The site on the tRNA-binding domain of the phenylalanine--tRNA ligase beta subunit from Syntrophus aciditrophicus posed a mixed chemical problem. Hydrophobic side chains lay among lysines, arginines and exposed strand backbone, with glutamates nearby, so a binder had to cover nonpolar surface without leaving buried polar groups unpaired.

Target sequence: GPSFSNVVVARIIALRRHPNADKLSLCEVTTGDETLPIVCGAPNIHVGDVVPLARIGAEIPGGYTIKRSKIRGELSEGMLCSEEELGIGEDTTGVMILPPNLPLGEDLA

Starting nanobody (VHH) sequence: QVQLVESGGGLVQAGGSLRLSCAASGFTSLILAMYWYRQAPGKEREWVAAIIRFGGITEYADSVKGRFTISRDNAKNTVYLQMNSLKPEDTAVYYCYVYEDEEYWGQGTQVTVSA

Backbone model:
């Protein structure tokens, strides 16, 4: 079976600097059906980027489940994934950027 | 059973160093951020340091910047606090903290810095 589950195509629709951590961003990320707050530390993201979103309950390589987190006081309802986190590449320097024409909400598994 | 267990506390003279450890066990989730807090007698618990999984991003309270270093070993789910140039004001119980759907606190480890 696939090495991950519940990872979907999403778009970053807003970004702002984390109020308590200069190297973190507060993202608003849409799956088409809903918009979720996500805290991200990747340096390579911009509004409009299409990215893999591991939703709460997602299983990722290493046997880990994604849960709601609070990062420096801000809730994060998922994780934007790198290639390494999804087990499909070795790039750990940033979030994987997907082709912009992919349907929002599509399961990437 | 989810647990956070701190160790490495003790008595040290001012100017000395200590290294605290916090082992996280029983978590089936990817822990994105781990924190140290401290509570001195008669004071409110205060944040000391944080480490965020992405890029090893670290943050420190102003009172400890340049003296304390937080680090983590992701394979062991363990966070460390290297405390250098310790001052009597650093005397406190130090707590490890994680938020994953709910708050988790360790039992704490006592650090005492004598003049």
């Amino acid at each position: 079976g696939p090495s991950f589950s519940n990872v979907v195509v999403a778009r970053i629709i807003a970004l702002r600097r984390h109020p308590n951590a200069d190297k973190l961003s507060l993202c608003e990320v849409t799956t088409g059906d809903e918009t979720l707050p996500i805290v991200c530390g990747a340096p390579n993201i911009h509004v409009g980027d299409v990215v893999p979103l591991a939703r709460i309950g997602a299983e990722i390589p290493g046997g880990y489940t994604i849960k709601r987190s609070k990062i420096r006081g801000e809730l994060s309802e998922g994780m934007l994934c790198s290639e390494e986190e999804l087990g499909i590449g070795e790039d750990t320097t940033g979030v994987m950027i997907l082709p912009p024409n992919l349907p929002l909400g599509e399961d990437l598994a | 059973q989810v647990q956070l267990v701190e160790s490495g506390g003790g008595l040290v003279q001012a100017g000395g160093s200590l290294r605290l450890s916090c082992a996280a066990s029983g978590f089936t989730s990817l822990i994105l951020a781990m924190y140290w807090y401290r509570q001195a007698p008669g004071k409110e618990r205060e944040w000391v340091a944080a480490i965020i999984r992405f890029g090893g991003i670290t943050e420190y309270a102003d009172s400890v910047k340049g003296r304390f270093t937080i680090s983590r070993d992701n394979a062991k789910n363990t966070v460390y606090l290297q405390m250098n140039s310790l001052k009597p004001e650093d005397t406190a119980v130090y707590y490890c903290y994680v938020y994953e759907d709910e708050e988790y606190w360790g039992q704490g480890t006592q650090v005492t810095v004598s003049a």

All structures were computed rather than measured, and every effect on binding is likewise a prediction. Numbering is sequential along each chain, not by an antibody scheme.

In the starting design, the initial running best, CDR1 lay along the target segment from Tyr64 to Arg72. CDR2 covered target Leu24, Cys40 and Gly41, while CDR3 met target Lys67 through Lys70.

## Candidate 1

Binder glutamate 100, hydrogen-bonded to target Ser69, was changed to aspartate. With this substitution, the binder was predicted to bind about as well as before, and the running best stood. Asp100 formed a salt bridge with target Lys67, but the Ser69 bond and one from binder Asp101 to the target Arg68 backbone disappeared, suggesting an even trade.

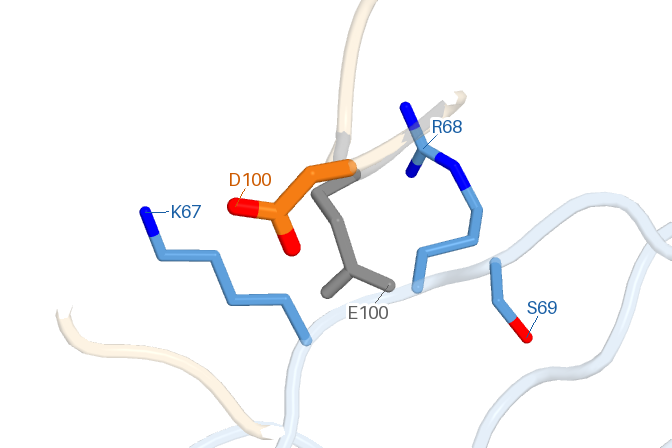
Glutamate 100 to aspartate near target Lys67, Arg68 and Ser69, with the old side chain gray, the new one orange and target residues blue. Here and below, any dashes link polar atoms that lie close in one sampled model; the description keeps to bonds found in a majority of the models.

## Candidate 2

Binder serine 29, which rested against target Lys67, was changed to asparagine. The predicted hold on the target was looser. No reliable pose emerged, leaving the cause unclear.

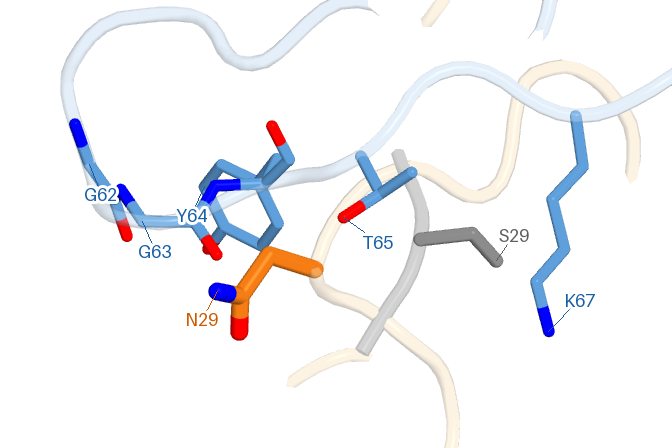
Serine 29 to asparagine, overlaid on the earlier pose near target Tyr64, Thr65 and Lys67.

## Candidate 3

Binder glutamate 103, which grazed target Lys70, was changed to phenylalanine. For predicted binding, this was harmful. The variant could not be placed with confidence, although losing a negative charge near the lysine may have mattered.

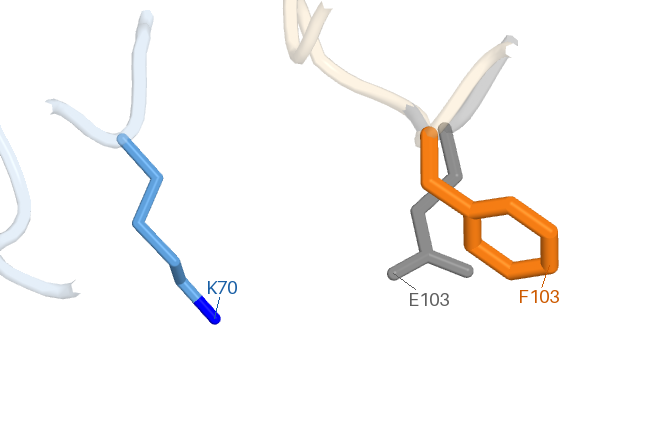
Glutamate 103 to phenylalanine beside target Lys70.

## Candidate 4

This candidate combined leucine 30 to isoleucine with alanine 50 to glycine. Binder Leu30 had touched target Tyr64, Ile66 and Met79 and paired with the Thr65 backbone; binder Ala50 had brushed target Arg72. The variant was predicted to perform worse than the running best. Its pose was uncertain, and the two effects could not be separated.

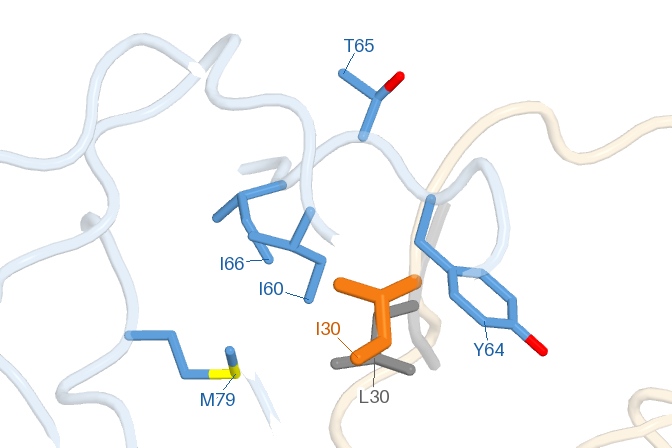
Leucine 30 to isoleucine among target Ile60, Tyr64, Ile66 and Met79.

## Candidate 5

The binder substitutions were glutamate 59 to leucine and tyrosine 97 to aspartate. The glutamate had lain against target Ala21, and the tyrosine had just reached target Lys70. Together they were predicted to impair binding severely. No dependable geometry was available to explain why.

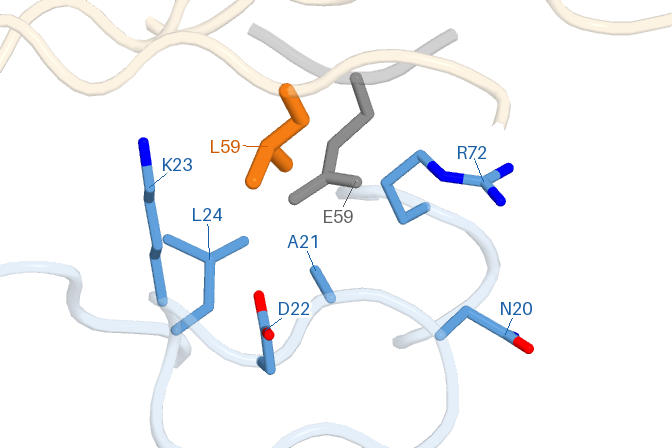
Glutamate 59 to leucine near target Ala21, Asp22 and Lys23.

## Candidate 6

This candidate carried tyrosine 35 to lysine, isoleucine 52 to tyrosine and glutamate 59 to proline. Binder Tyr35 had hydrogen-bonded to the target backbone at Lys70 and Arg72, Ile52 had contacted target Leu24 and Ile71, and Glu59 had met target Ala21. With all three in place, the binder was expected to bind far worse. Its position was unresolved; charge repulsion, crowding and backbone distortion were all possible causes.

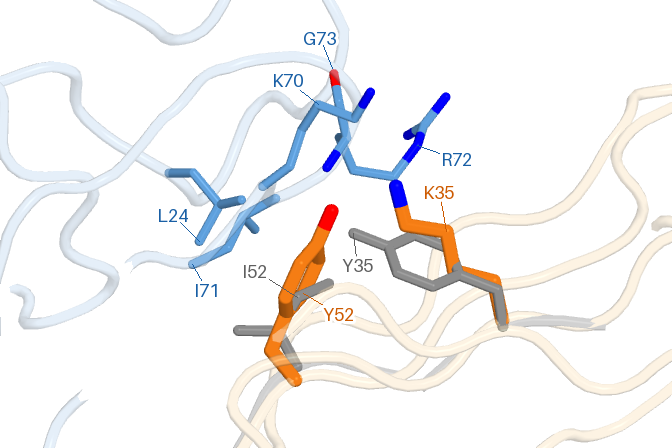
Isoleucine 52 to tyrosine and tyrosine 35 to lysine, overlaid on the earlier pose near target Leu24, Ile71 and Arg72.

## Candidate 7

Binder leucine 32, which lay against target Ile71, was changed to glutamine. The modelled hold tightened, and this became the running best. Gln32 kept the Ile71 contact and also reached target Ser69, which lost its hydrogen bond to binder Glu100. Binder Phe54 exchanged target Met79 for Ala42. An amide probably suited this partly polar strand better than a hydrocarbon did.

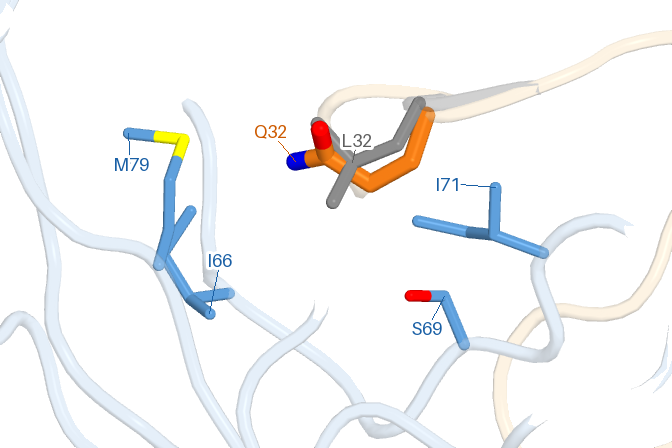
Leucine 32 to glutamine near target Ile66, Ser69 and Ile71.

## Candidate 8

The binder received isoleucine 31 to leucine, glycine 56 to arginine and isoleucine 57 to valine. Of the old residues, only Ile57 had steady partners, target Lys23 and Gly41. The combination was very harmful to computed binding. It gave no trustworthy pose, and no single substitution could be blamed from this candidate alone.

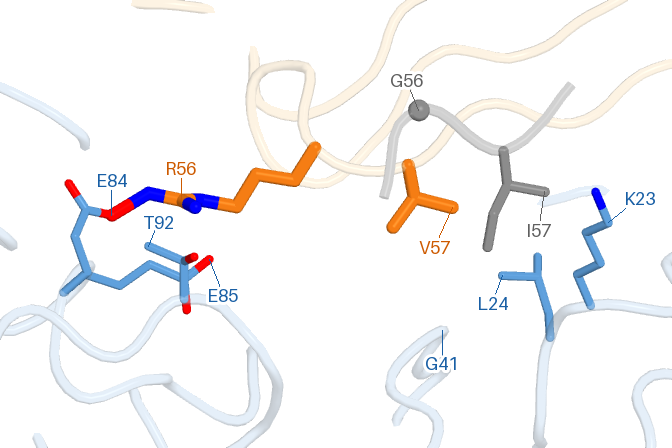
Isoleucine 57 to valine and glycine 56 to arginine, with target Lys23, Gly41, Glu84 and Glu85.

## Candidate 9

Binder aspartate 101, which touched target Lys67 and hydrogen-bonded to the Arg68 backbone, was changed to tyrosine. In prediction, the variant performed far worse than the running best. Tyr101 contacted target Ile56, Lys67 and Arg68, but binder Thr28 lost its backbone bond to target Thr65, and binder Leu30 left target Ile66. Accommodating the ring may have shifted CDR1, at a cost that new hydrogen bonds to target Lys67 did not repay.

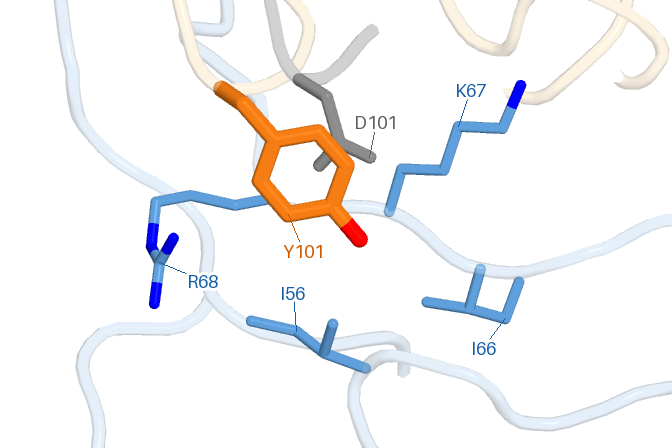
Aspartate 101 to tyrosine near target Ile56, Lys67 and Arg68.

## Candidate 10

This candidate paired tyrosine 35 to asparagine with tyrosine 99 to glycine. Binder Tyr35 had bonded to the target backbone at Lys70 and Arg72, and Tyr99 had covered target Ser69, Lys70 and Leu75. The pair was predicted to improve binding and was carried forward. Asn35 only skimmed target Arg72, while Gly99 formed a backbone-to-backbone hydrogen bond with target Lys70. Binder Leu30, Ala33 and Thr58 gained contacts with target Ile60, Ile71 and Lys23, respectively. Removing the rings plausibly let the backbones approach more closely.

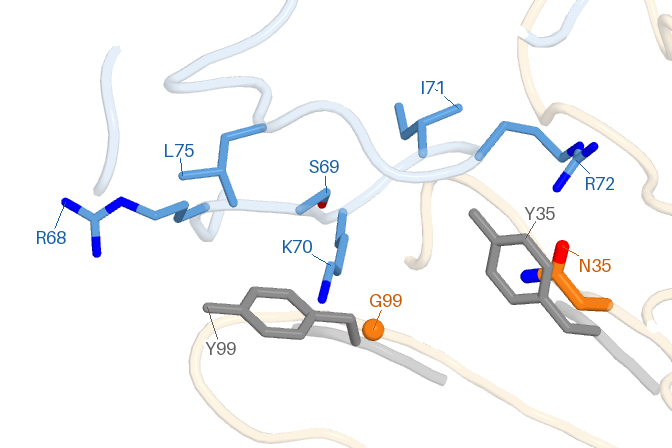
Tyrosine 99 to glycine and tyrosine 35 to asparagine along target Ser69, Lys70, Ile71 and Arg72.

## Candidate 11

Binder glutamate 100, now resting on target Lys67, was again changed to aspartate. With it in place, the binder was predicted to bind far worse. Asp100 scarcely reached target Lys67, Arg68 and Ser69; binder Thr28 lost its bond to target Thr65, and Leu30 its contact with target Ile60. A substitution that had been neutral was now costly, perhaps because the altered fit needed the longer side chain.

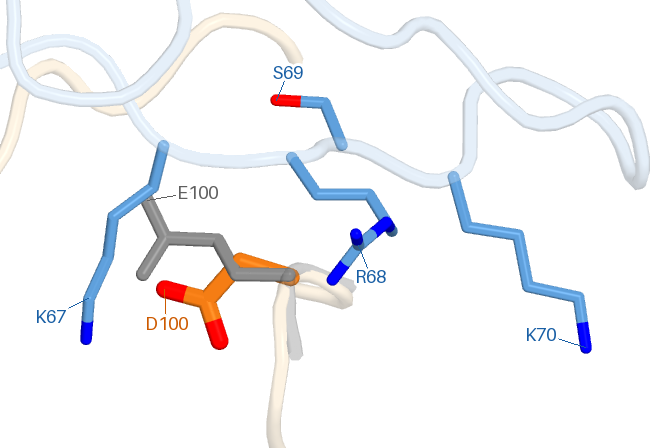
Glutamate 100 to aspartate beside target Lys67 through Lys70.

## Candidate 12

Binder isoleucine 57, which contacted target Lys23, Leu24 and Gly41, was changed to valine. The computed hold was neither appreciably tighter nor looser, and isoleucine was retained. Val57 gave up only the Gly41 contact, suggesting that the extra methyl group contributed little.

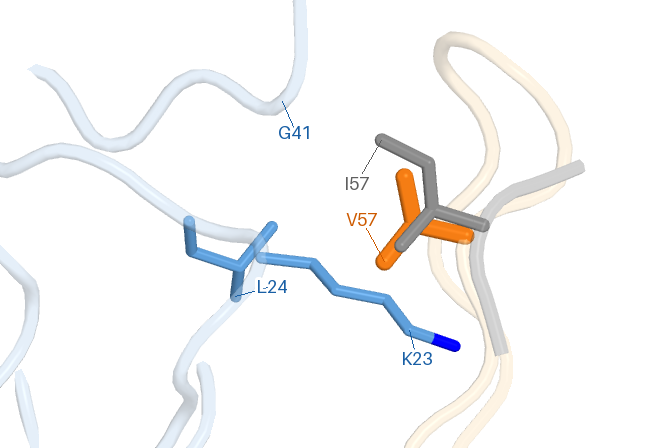
Isoleucine 57 to valine near target Lys23, Leu24 and Gly41.

## Candidate 13

Binder glycine 56, which had no consistent target partner, was changed to arginine. This was harmful to predicted binding. Arg56 formed salt bridges with target Glu84 and Glu85, but binder Phe54 left target Ala42 and Gly94, and binder Thr28 lost its bond to target Thr65. The new ion pairs apparently did not offset these losses or the loss of glycine's flexibility.

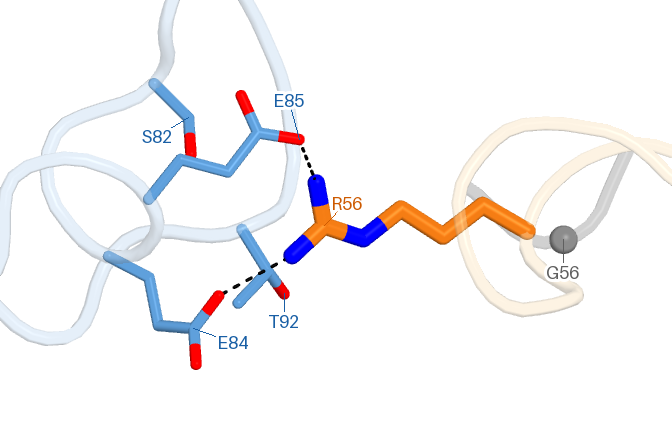
Glycine 56 to arginine near target Glu84, Glu85 and Thr92.

## Candidate 14

The substitutions were serine 29 to asparagine, isoleucine 31 to leucine and glycine 99 to serine. Binder Ser29 had touched target Lys67, Ile31 had no steady partner, and Gly99 had paired with the target Lys70 backbone. The variant was computed to perform worse than the running best. Asn29 made only glancing contacts, Leu31 remained unengaged, and Ser99 touched Lys70 without the backbone bond. Binder Thr28 and Leu30 also lost their bonds to target Thr65. Weakened backbone pairing was a likely cause, though not attributable to one substitution.

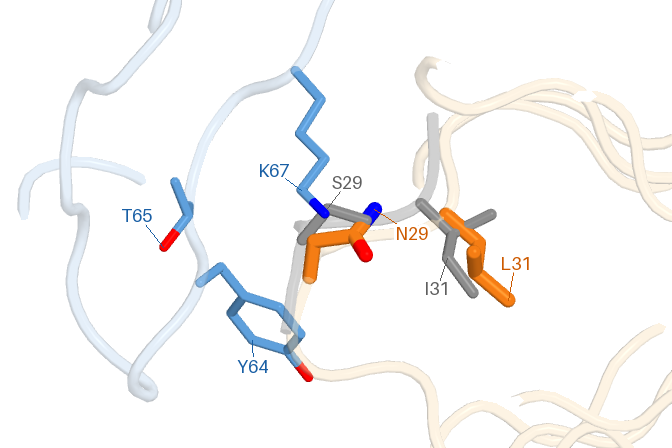
Serine 29 to asparagine and isoleucine 31 to leucine near target Tyr64, Thr65 and Lys67.

## Candidate 15

Binder asparagine 35, in marginal contact with target Arg72, was returned to tyrosine. The reversion was predicted to impair binding greatly. Tyr35 regained its bonds to the target backbone at Lys70 and Arg72, but binder Gln32, Ala33 and Thr58 lost contacts with target Ser69, Ile71 and Lys23, respectively. The smaller residue therefore mattered in its own right, at least alongside binder Gly99, probably by letting the surrounding surface settle.

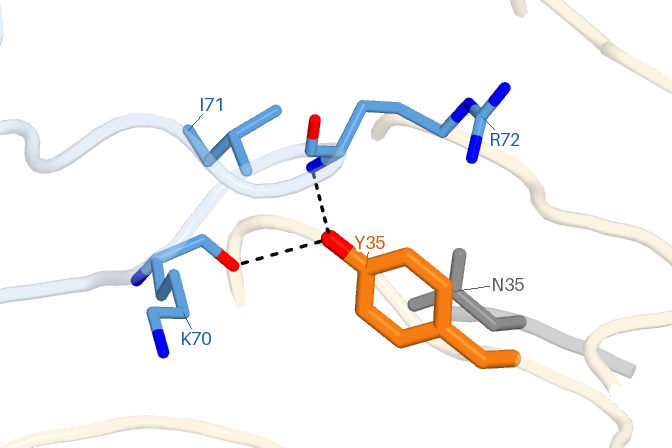
Asparagine 35 to tyrosine beside target Lys70, Ile71 and Arg72.

## Candidate 16

This candidate combined leucine 30 to isoleucine, phenylalanine 54 to serine and glutamate 103 to aspartate. Binder Leu30 had contacted target Ile60, Tyr64, Ile66 and Met79; Phe54 had covered target Gly41, Ala42 and Gly94; and Glu103 had formed a salt bridge with target Lys70. With these substitutions, the binder was predicted to bind far better and became the running best.

Ile30 kept all but the Met79 contact, and Asp103 preserved the salt bridge. Ser54 touched target Cys40 and hydrogen-bonded to the Gly41 backbone. Binder Gln32 gained a bond to the target Lys67 backbone, and binder Ile52 reached target Ile71. A hydroxyl may have suited the exposed backbone better than a ring, but no variant isolated that substitution.

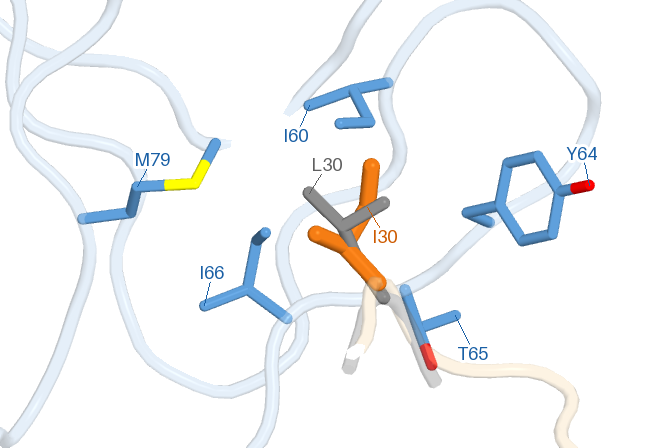
Leucine 30 to isoleucine with target Ile60, Tyr64, Thr65, Ile66 and Met79.

## Candidate 17

Binder glycine 55, which lightly touched target Gly41 and Ala42, was changed to threonine. The predicted hold became much looser. Thr55 lay against Ala42, but binder Arg53 lost its salt bridge with target Glu85, and Ile52 left target Ile71. A branched side chain may have distorted the CDR2 turn.

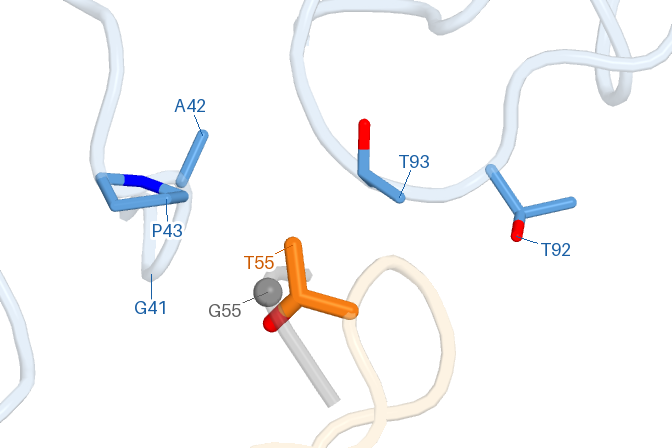
Glycine 55 to threonine near target Gly41, Ala42 and Pro43.

## Candidate 18

The binder substitutions were asparagine 35 to threonine and glycine 55 to histidine. The asparagine had only brushed target Arg72, and the glycine target Gly41 and Ala42. The pair was harmful to modelled binding. Thr35 had no stable partner, whereas His55 lay across target Gly41 through Pro43 and bonded to the target backbone at Thr93 and Gly94. These added contacts did not explain the decline, which could have come from either substitution.

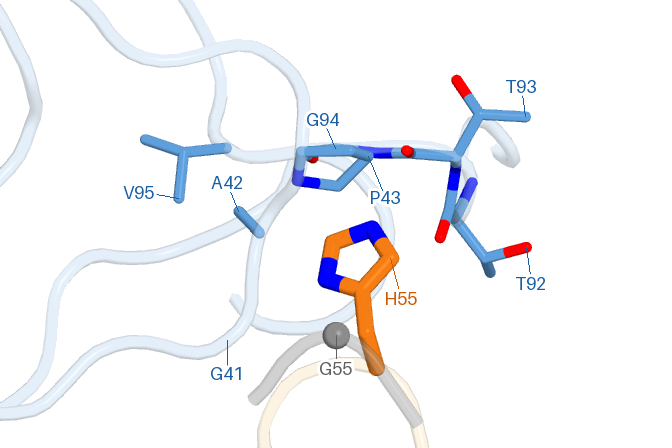
Glycine 55 to histidine near target Gly41, Ala42, Thr93 and Gly94.

## The resulting design

Candidate 16 was the overall best and was predicted to bind far better than the starting design, with a confidently modelled interface. It differed from the start at Ile30, Gln32, Asn35, Ser54, Gly99 and Asp103.

Final sequence: QVQLVESGGGLVQAGGSLRLSCAASGFTSIIQAMNWYRQAPGKEREWVAAIIRSGGITEYADSVKGRFTISRDNAKNTVYLQMNSLKPEDTAVYYCYVGEDEDYWGQGTQVTVSA

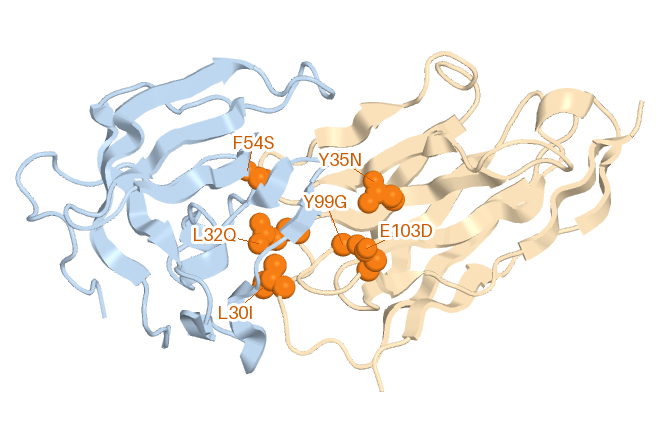
The final complex, with the target pale blue, the binder pale orange and side chains differing from the start as orange spheres.

The predictions favored a binder that paired closely with the target's backbone: binder Thr28 and Ile30 with target Thr65, Gly99 with target Lys70, and Thr58 with target Lys23. Aliphatic side chains covered the nonpolar patches, with binder position 30 on target Ile60, Tyr64 and Ile66, and positions 33, 52 and 57 around target Ile71 and Leu24. Valine served about as well as isoleucine at 57.

Around this core, the favored binder had glutamine at 32, asparagine rather than tyrosine at 35, glutamate at 100 and, as part of a joint change, serine at 54. Binder Asp101, Asp103 and Arg53 complemented target Arg68, Lys70 and Glu85, respectively.

The predictions disfavored aromatic replacements for the binder's acids at 101 and 103, and the side chains tried in place of its glycines at 55 and 56. Above all, they argued against gaining local contacts at the expense of backbone pairing, since every candidate seen to lose the bond between binder Thr28 and target Thr65 fared worse.